Q: The target is large ribosomal subunit protein uL18: MKVDRKTATHRRHQRIRRKIAGTPEQPRLAVYRSNRHIYAQVIDDVHQRTLVAASTLEAPLRSGEEGTATCEAATAVGRLVAERAKEKGITAVVFDRGGKLYHGRVKAVADAAREAGLDF

The starting binder is a nanobody: QVQLVESGGGLVQAGGSLRLSCAASGFTDIILGMAWYRQAPGKEREWVAAIDTFIDETKYADSVKGRFTISRDNAKNTVYLQMNSLKPEDTAVYYCYVFSSGDYWGQGTQVTVSA

Structure prediction before any mutation:
Amino acid sequence: MKVDRKTATHRRHQRIRRKIAGTPEQPRLAVYRSNRHIYAQVIDDVHQRTLVAASTLEAPLRSGEEGTATCEAATAVGRLVAERAKEKGITAVVFDRGGKLYHGRVKAVADAAREAGLDF
Amino acid sequence: QVQLVESGGGLVQAGGSLRLSCAASGFTDIILGMAWYRQAPGKEREWVAAIDTFIDETKYADSVKGRFTISRDNAKNTVYLQMNSLKPEDTAVYYCYVFSSGDYWGQGTQVTVSA
Repeated sequence: MKVDRKTATHRRHQRIRRKIAGTPEQPRLAVYRSNRHIYAQVIDDVHQRTLVAASTLEAPLRSGEEGTATCEAATAVGRLVAERAKEKGITAVVFDRGGKLYHGRVKAVADAAREAGLDF
Repeated sequence: QVQLVESGGGLVQAGGSLRLSCAASGFTDIILGMAWYRQAPGKEREWVAAIDTFIDETKYADSVKGRFTISRDNAKNTVYLQMNSLKPEDTAVYYCYVFSSGDYWGQGTQVTVSA
């Protein structure tokens, strides 16, 4: 059997001394982006589990055909991940911008998540 | 080097089935999601199905719900598309897509459904 996914995640966490960490009570909202897609997830780092996720992979958003994700798509992802988090009783998170500056698509995800009711 | 190798395309009669495979290799960054897209002649590439690699949730375009199933091999970075009850309008080049540190595309595999 191949080494499972948690081994790859373990190596990533070991590399980052000042990495923001999520707990079951205040999980980590992490954002990833590419030229085409945006992915957000809410992570319990104590148990190494993704609790909810949302991304432009789930629907043919406008960014999927044009090669560049937009702030509108980022807003939709942020709203959706926050709604899913609230359905699971998660209202407080710690935001992890992944070393990116707080602007553009990353800011759009965060702003939408706050507007949808996540506290961070 | 990152490689996405699709297989399983071909010619099939309406009502038939095909199973597409896409083997992903050479990724050094974590894979966030895998998907299938398709492009019919003269049309824009359209999303078909996606699978989240952390929570294994699947999503489908309305045009394929109930007929297509996306899945992946737990032991490997391989994604599948089981296509049942195929229709002539499913005729297209099918592309494997991987979301990791960026966007990665396969070269495509032709699916042709005859009436």

Where do they meet?

A: The modelled site on the target covers strand residues Y32, R33, I38, Y39, Q41, T50 and V52 to S55, loop residues S34 to H37, L57 and E58, and helical residues A59, R62 and R84. Numbering runs sequentially along each chain, without an antibody scheme. Every structure here, and every gain, loss or unchanged result, is a computational estimate rather than a measurement.

Q: Binder D52 hydrogen-bonds to target Y39, and binder D103 to target S34 and the R36 backbone. Is D52Y/D103S bad news for binding?

A: Yes, predicted binding weakens, and no reliable pose emerges. Lost hydrogen bonds or tyrosine's bulk could be responsible, but the two changes cannot be separated.

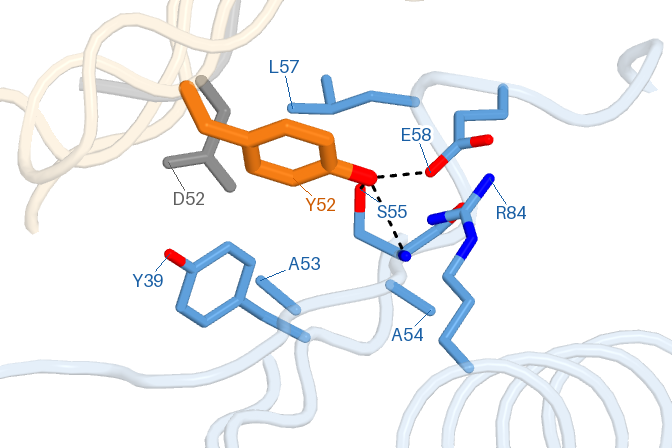
D52Y near target Y39, S55 and E58, with the old side chain gray, the new one orange and target residues blue. Each close-up shows one of several predicted models, with close polar atoms joined by dashes; the discussion ignores those that don't recur across predictions.

Q: Binder F99, in CDR3, lies against target R33, S34, H37, I38, Y39 and L57. Would F99V improve on the parent sequence?

A: No, it is a predicted setback, with the binder's placement uncertain. Valine is probably too short to span that patch.

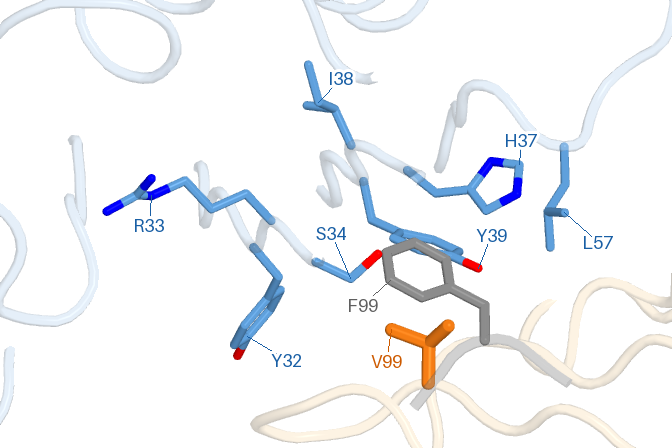
F99V beside target R33, H37, Y39 and L57.

Q: Is it true that F99Y, keeping a ring against that same patch, would leave binding unaffected?

A: No, binding is expected to drop, and no clear pose is found. The added hydroxyl may lack room or a hydrogen-bond partner.

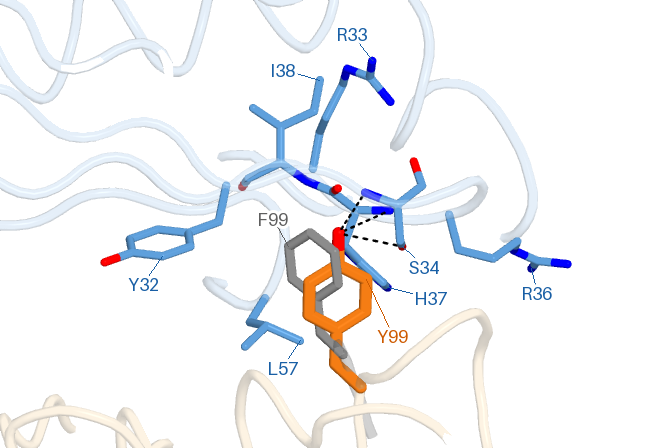
F99Y beside target R33, S34 and H37.

Q: Binder L32, in CDR1, touches target Y32 and Y39, while binder D103 holds the target loop at S34 and R36. Would L32R/D103F be a step backward?

A: Yes, modelled binding worsens, without a dependable pose. Adding charge at a hydrophobic contact could hurt, as could removing the aspartate's hydrogen bonds.

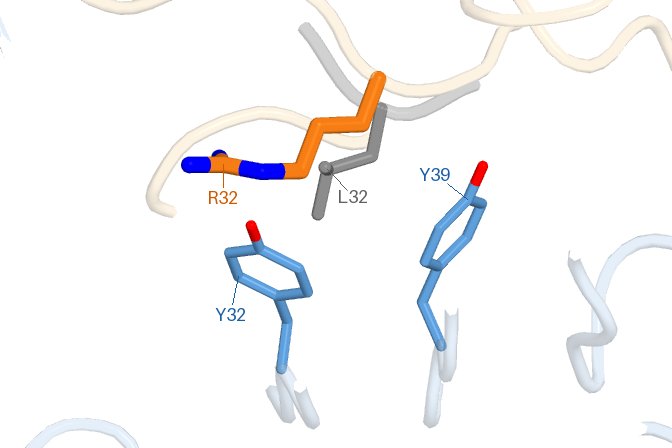
L32R, laid onto the parent sequence's pose, beside target Y32 and Y39.

Q: In CDR2, binder T53 has no steady target contact and F54 rests on target T50. Suppose T53V/F54A were introduced. What would happen?

A: Predicted binding improves greatly, and this becomes the parent sequence. A54 still touches target T50, and V53 has no steady partner, so these contacts do not explain the gain. The loop may sit more comfortably, but neither change can take the credit alone.

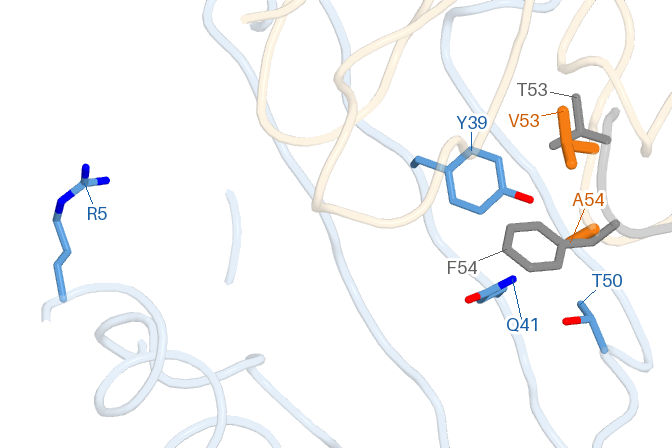
T53V/F54A with target Y39, Q41 and T50.

Q: Binder Y97 sits against target H37 and L57. Is Y97F bad news?

A: Yes, computed binding falls sharply, and the pose becomes uncertain. Only the hydroxyl is removed, so it seems to matter, although Y97 shows no hydrogen bond to the target that would explain why.

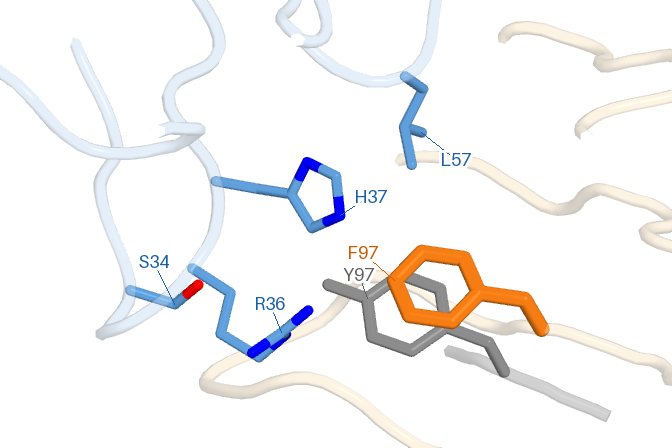
Y97F near target R36, H37 and L57.

Q: Would L32Q, replacing the binder leucine that touches target Y32 and Y39, be an improvement?

A: No, it is a large predicted setback, with no convincing docked arrangement. Those aromatic rings probably favor a hydrophobic neighbor over a polar amide.

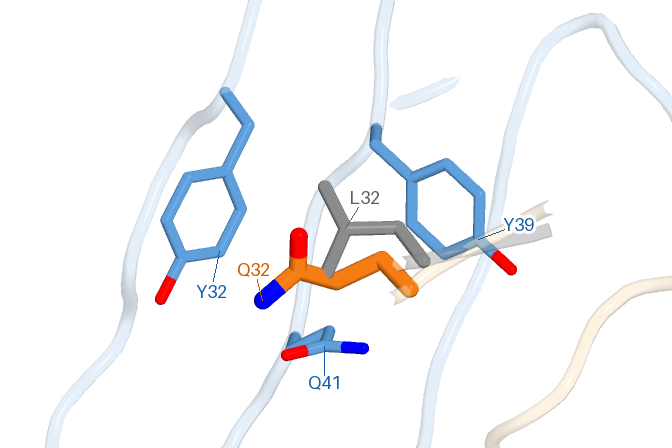
L32Q beside target Y32, Y39 and Q41.

Q: Binder D52 bonds to target Y39, and binder Y97 meets target H37 and L57. Would D52E/Y97R leave binding unaffected?

A: No, predicted binding drops steeply, and the binder cannot be placed reliably. Losing the tyrosine is a plausible cause given Y97F, though the longer acid may contribute.

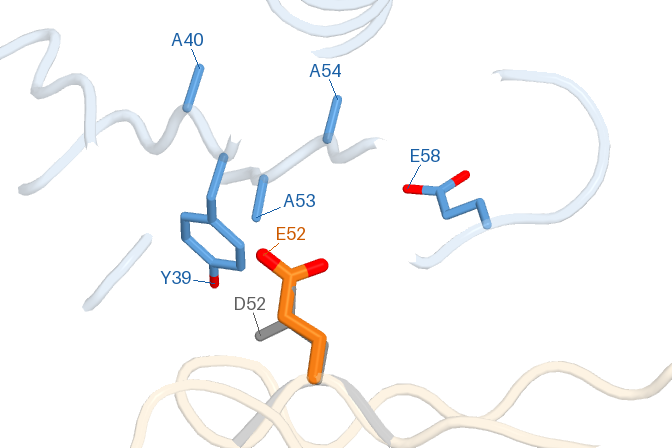
D52E, laid onto the parent sequence's pose, near target Y39 and E58.

Q: Binder K59 touches target E58 but lies near the positive target R84. Would K59F be a step backward?

A: No, it is a predicted step forward and joins the parent sequence. F59 keeps the E58 contact, probably without the repulsion from R84. Elsewhere, binder Y97 trades target L57 for R36, and binder D52 comes close to the like-charged target E58.

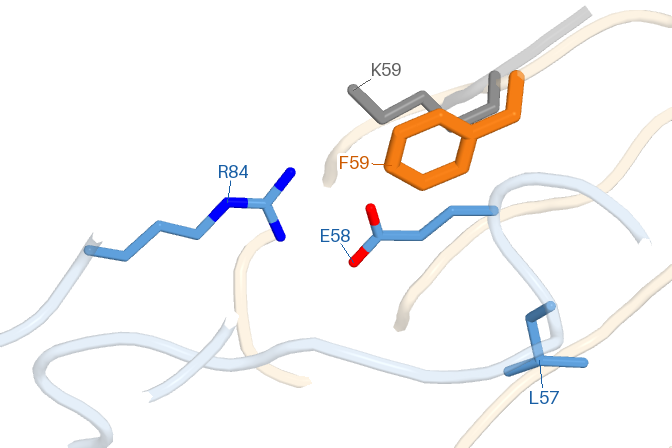
K59F beside target L57, E58 and R84.

Q: Binder F99 now touches target Y32, R33, S34, H37 and Y39. What would happen with F99M?

A: Little difference is predicted, so F99 stays. Methionine keeps those contacts except S34, while binder Y97 shifts from target R36 back to L57. A long, flexible hydrophobic side chain can apparently stand in for the ring.

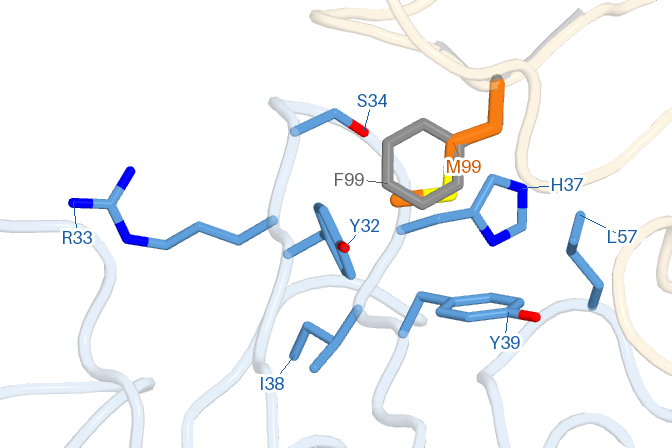
F99M among target Y32, R33, H37 and Y39.

Q: Binder S101, in CDR3, has no lasting contact with the target. Is S101N bad news?

A: No, it is computed to be neither good nor bad, and is not kept. Asparagine finds no steady partner either, which probably explains the indifference.

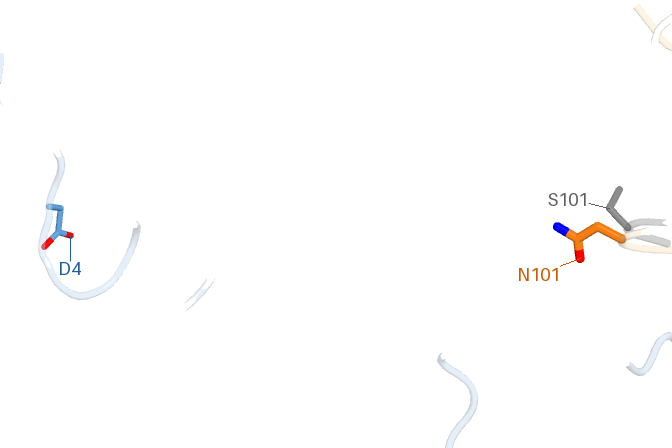
S101N with target D4.

Q: Binder E57, in CDR2, also lacks a steady contact. Would the E57D variant be an improvement?

A: No, the prediction is a lateral move, and E57 stays. D57 does not engage the target either. Binder D52 is no longer near target E58, and binder I55 loses target A53, small shifts that may offset each other.

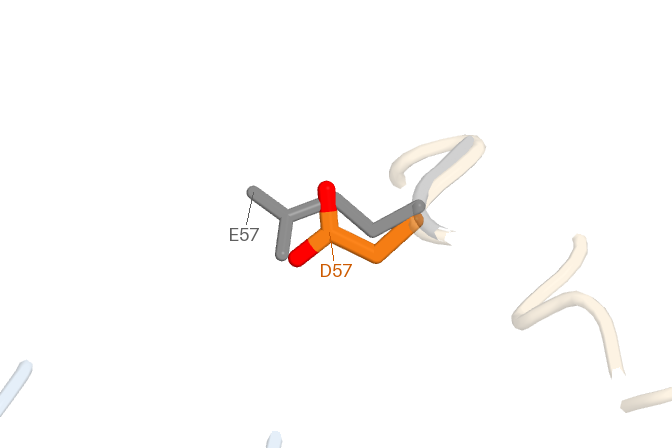
E57D, with no target residue close enough to draw.

Q: In the parent sequence, D52 hydrogen-bonds to target Y39 and sits near target E58. Is it true that D52L would leave binding unaffected?

A: No, predicted binding rises, and the change is carried forward. Leucine gives up the hydrogen bond but nestles against target Y39, S55, L57 and E58. Binder W47 gains a bond to the target L57 backbone, binder Y97 moves from target R36 to L57, and binder F99 reaches target I38. Broader packing and relief of charge repulsion likely outweigh the lost bond.

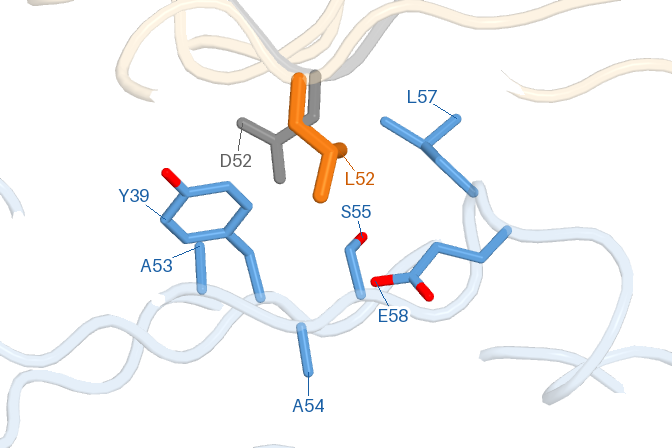
D52L among target Y39, S55, L57 and E58.

Q: Binder A50 touches target L57, and binder F99 spans the target patch around Y32, H37, Y39 and L57. Would A50L/F99K be a step backward?

A: Yes, modelled binding is far worse. The binder adopts a different pose, with L50 on target L61 and K99 against target L57 and P60, forming a salt bridge to target E66. Extra bulk, the new charge or both may make the original fit untenable.

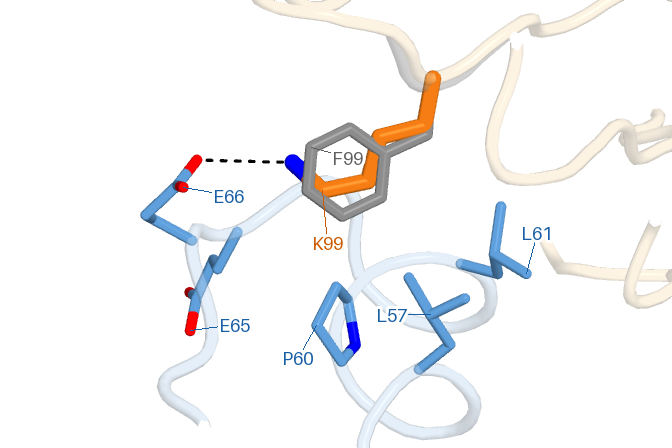
F99K near target L57, P60 and E66, with the old binder laid onto the new pose.

Q: Binder F59 rests on target E58, and binder Y97 on target H37 and L57. Suppose F59H/Y97L were introduced?

A: Binding is expected to weaken greatly. H59 keeps target E58, but L97 reaches only target H37. Binder L32 gains a backbone hydrogen bond to target Y39, while binder L52, F99 and D103 lose their links to target S55, I38 and N35, respectively. The smaller residue at 97 may loosen the interface, though histidine could share the blame.

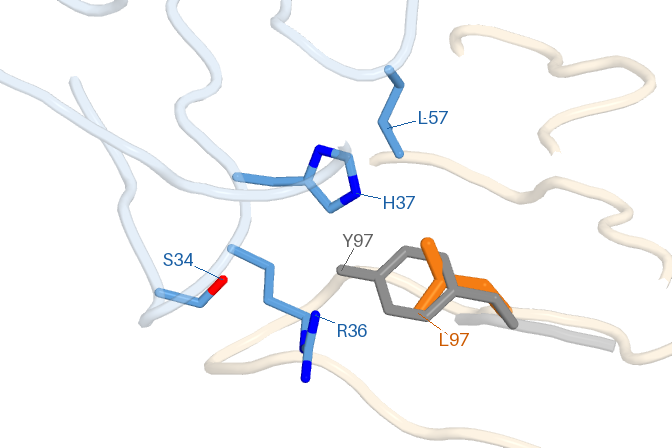
Y97L near target R36, H37 and L57.

Q: Alongside binder Y97 on target H37 and L57, binder D103 bonds to target S34 and the N35 and R36 backbone. Is Y97W/D103T bad news?

A: Yes, the predicted loss is large, and no trustworthy pose remains. Tryptophan may be too bulky, and threonine may fail to reproduce the aspartate's bonds. Either could account for it.

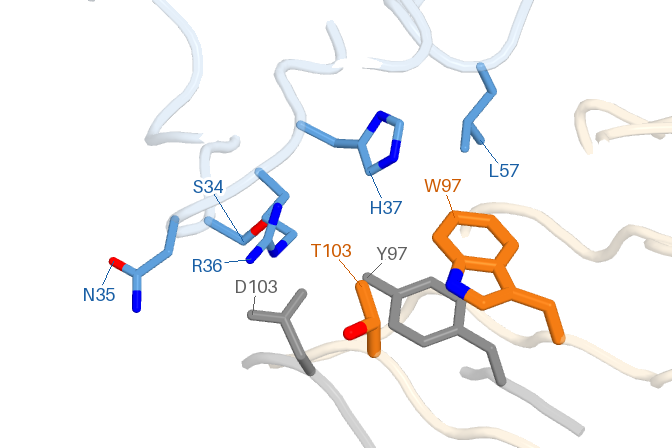
Y97W/D103T beside target S34, N35, R36 and H37.

Q: Binder F99 contacts target Y32 to S34, H37 to Y39, and L57. Would switching to F99R improve matters?

A: No, it is a major computed setback. Arginine hydrogen-bonds to the target R33 backbone but loses the ring's packing. Binder L32 adds a backbone bond to target Y39, and binder L52 reaches target A54, yet these apparently cannot replace a broad nonpolar contact.

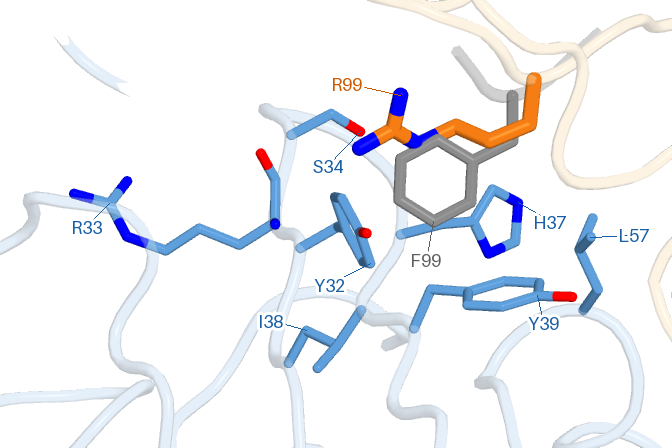
F99R among target Y32, R33, H37 and Y39.

Q: Binder F59 lies against target E58. Would restoring lysine with F59K leave binding unaffected?

A: No, predicted binding drops. K59 forms a salt bridge with target E58 but again sits near target R84, and binder L52 and F99 lose target S55 and I38, respectively. Repulsion and poorer packing seem to cost more than the salt bridge returns.

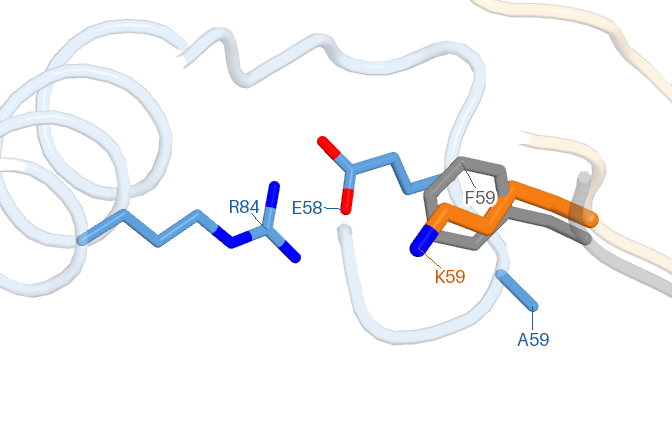
F59K beside target E58, A59 and R84.

Q: Which design comes out best overall?

A: The one carrying D52L/T53V/F54A/K59F, which has a confidently modelled interface and is predicted to bind far better than the start: QVQLVESGGGLVQAGGSLRLSCAASGFTDIILGMAWYRQAPGKEREWVAAILVAIDETFYADSVKGRFTISRDNAKNTVYLQMNSLKPEDTAVYYCYVFSSGDYWGQGTQVTVSA

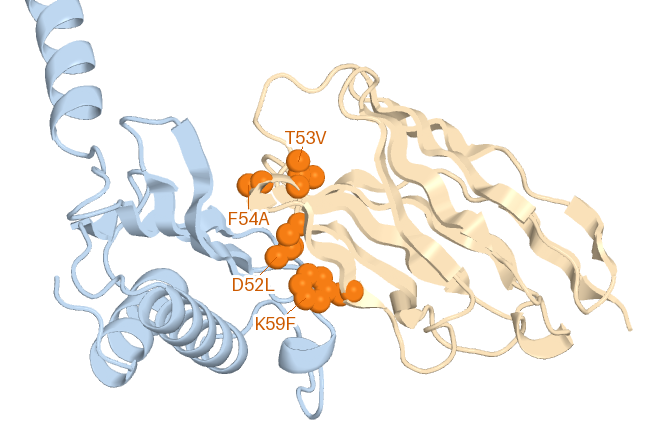
The final complex, with the target pale blue, the binder pale orange and the side chains of D52L/T53V/F54A/K59F as orange spheres.

Q: What does this target want from a binder?

A: The predictions favor hydrophobic packing around target Y32, Y39 and L57. On the binder, that means leucine at 32 and 52, phenylalanine or methionine at 99, and tyrosine at 97, where even phenylalanine falls short. They also favor V53 with A54, supported only as a pair, and phenylalanine over lysine at 59, near target E58 and R84.

Modelled hydrogen bonds complete the interface, from binder Y37 to target H37, binder W47 to the target L57 backbone, and binder D103 to the target loop at S34 to R36, though no variant isolates their value. The predictions argue against a polar residue at binder position 32, a short, hydroxyl-bearing or positive one at 99, and giving up broad packing for a new hydrogen bond or salt bridge.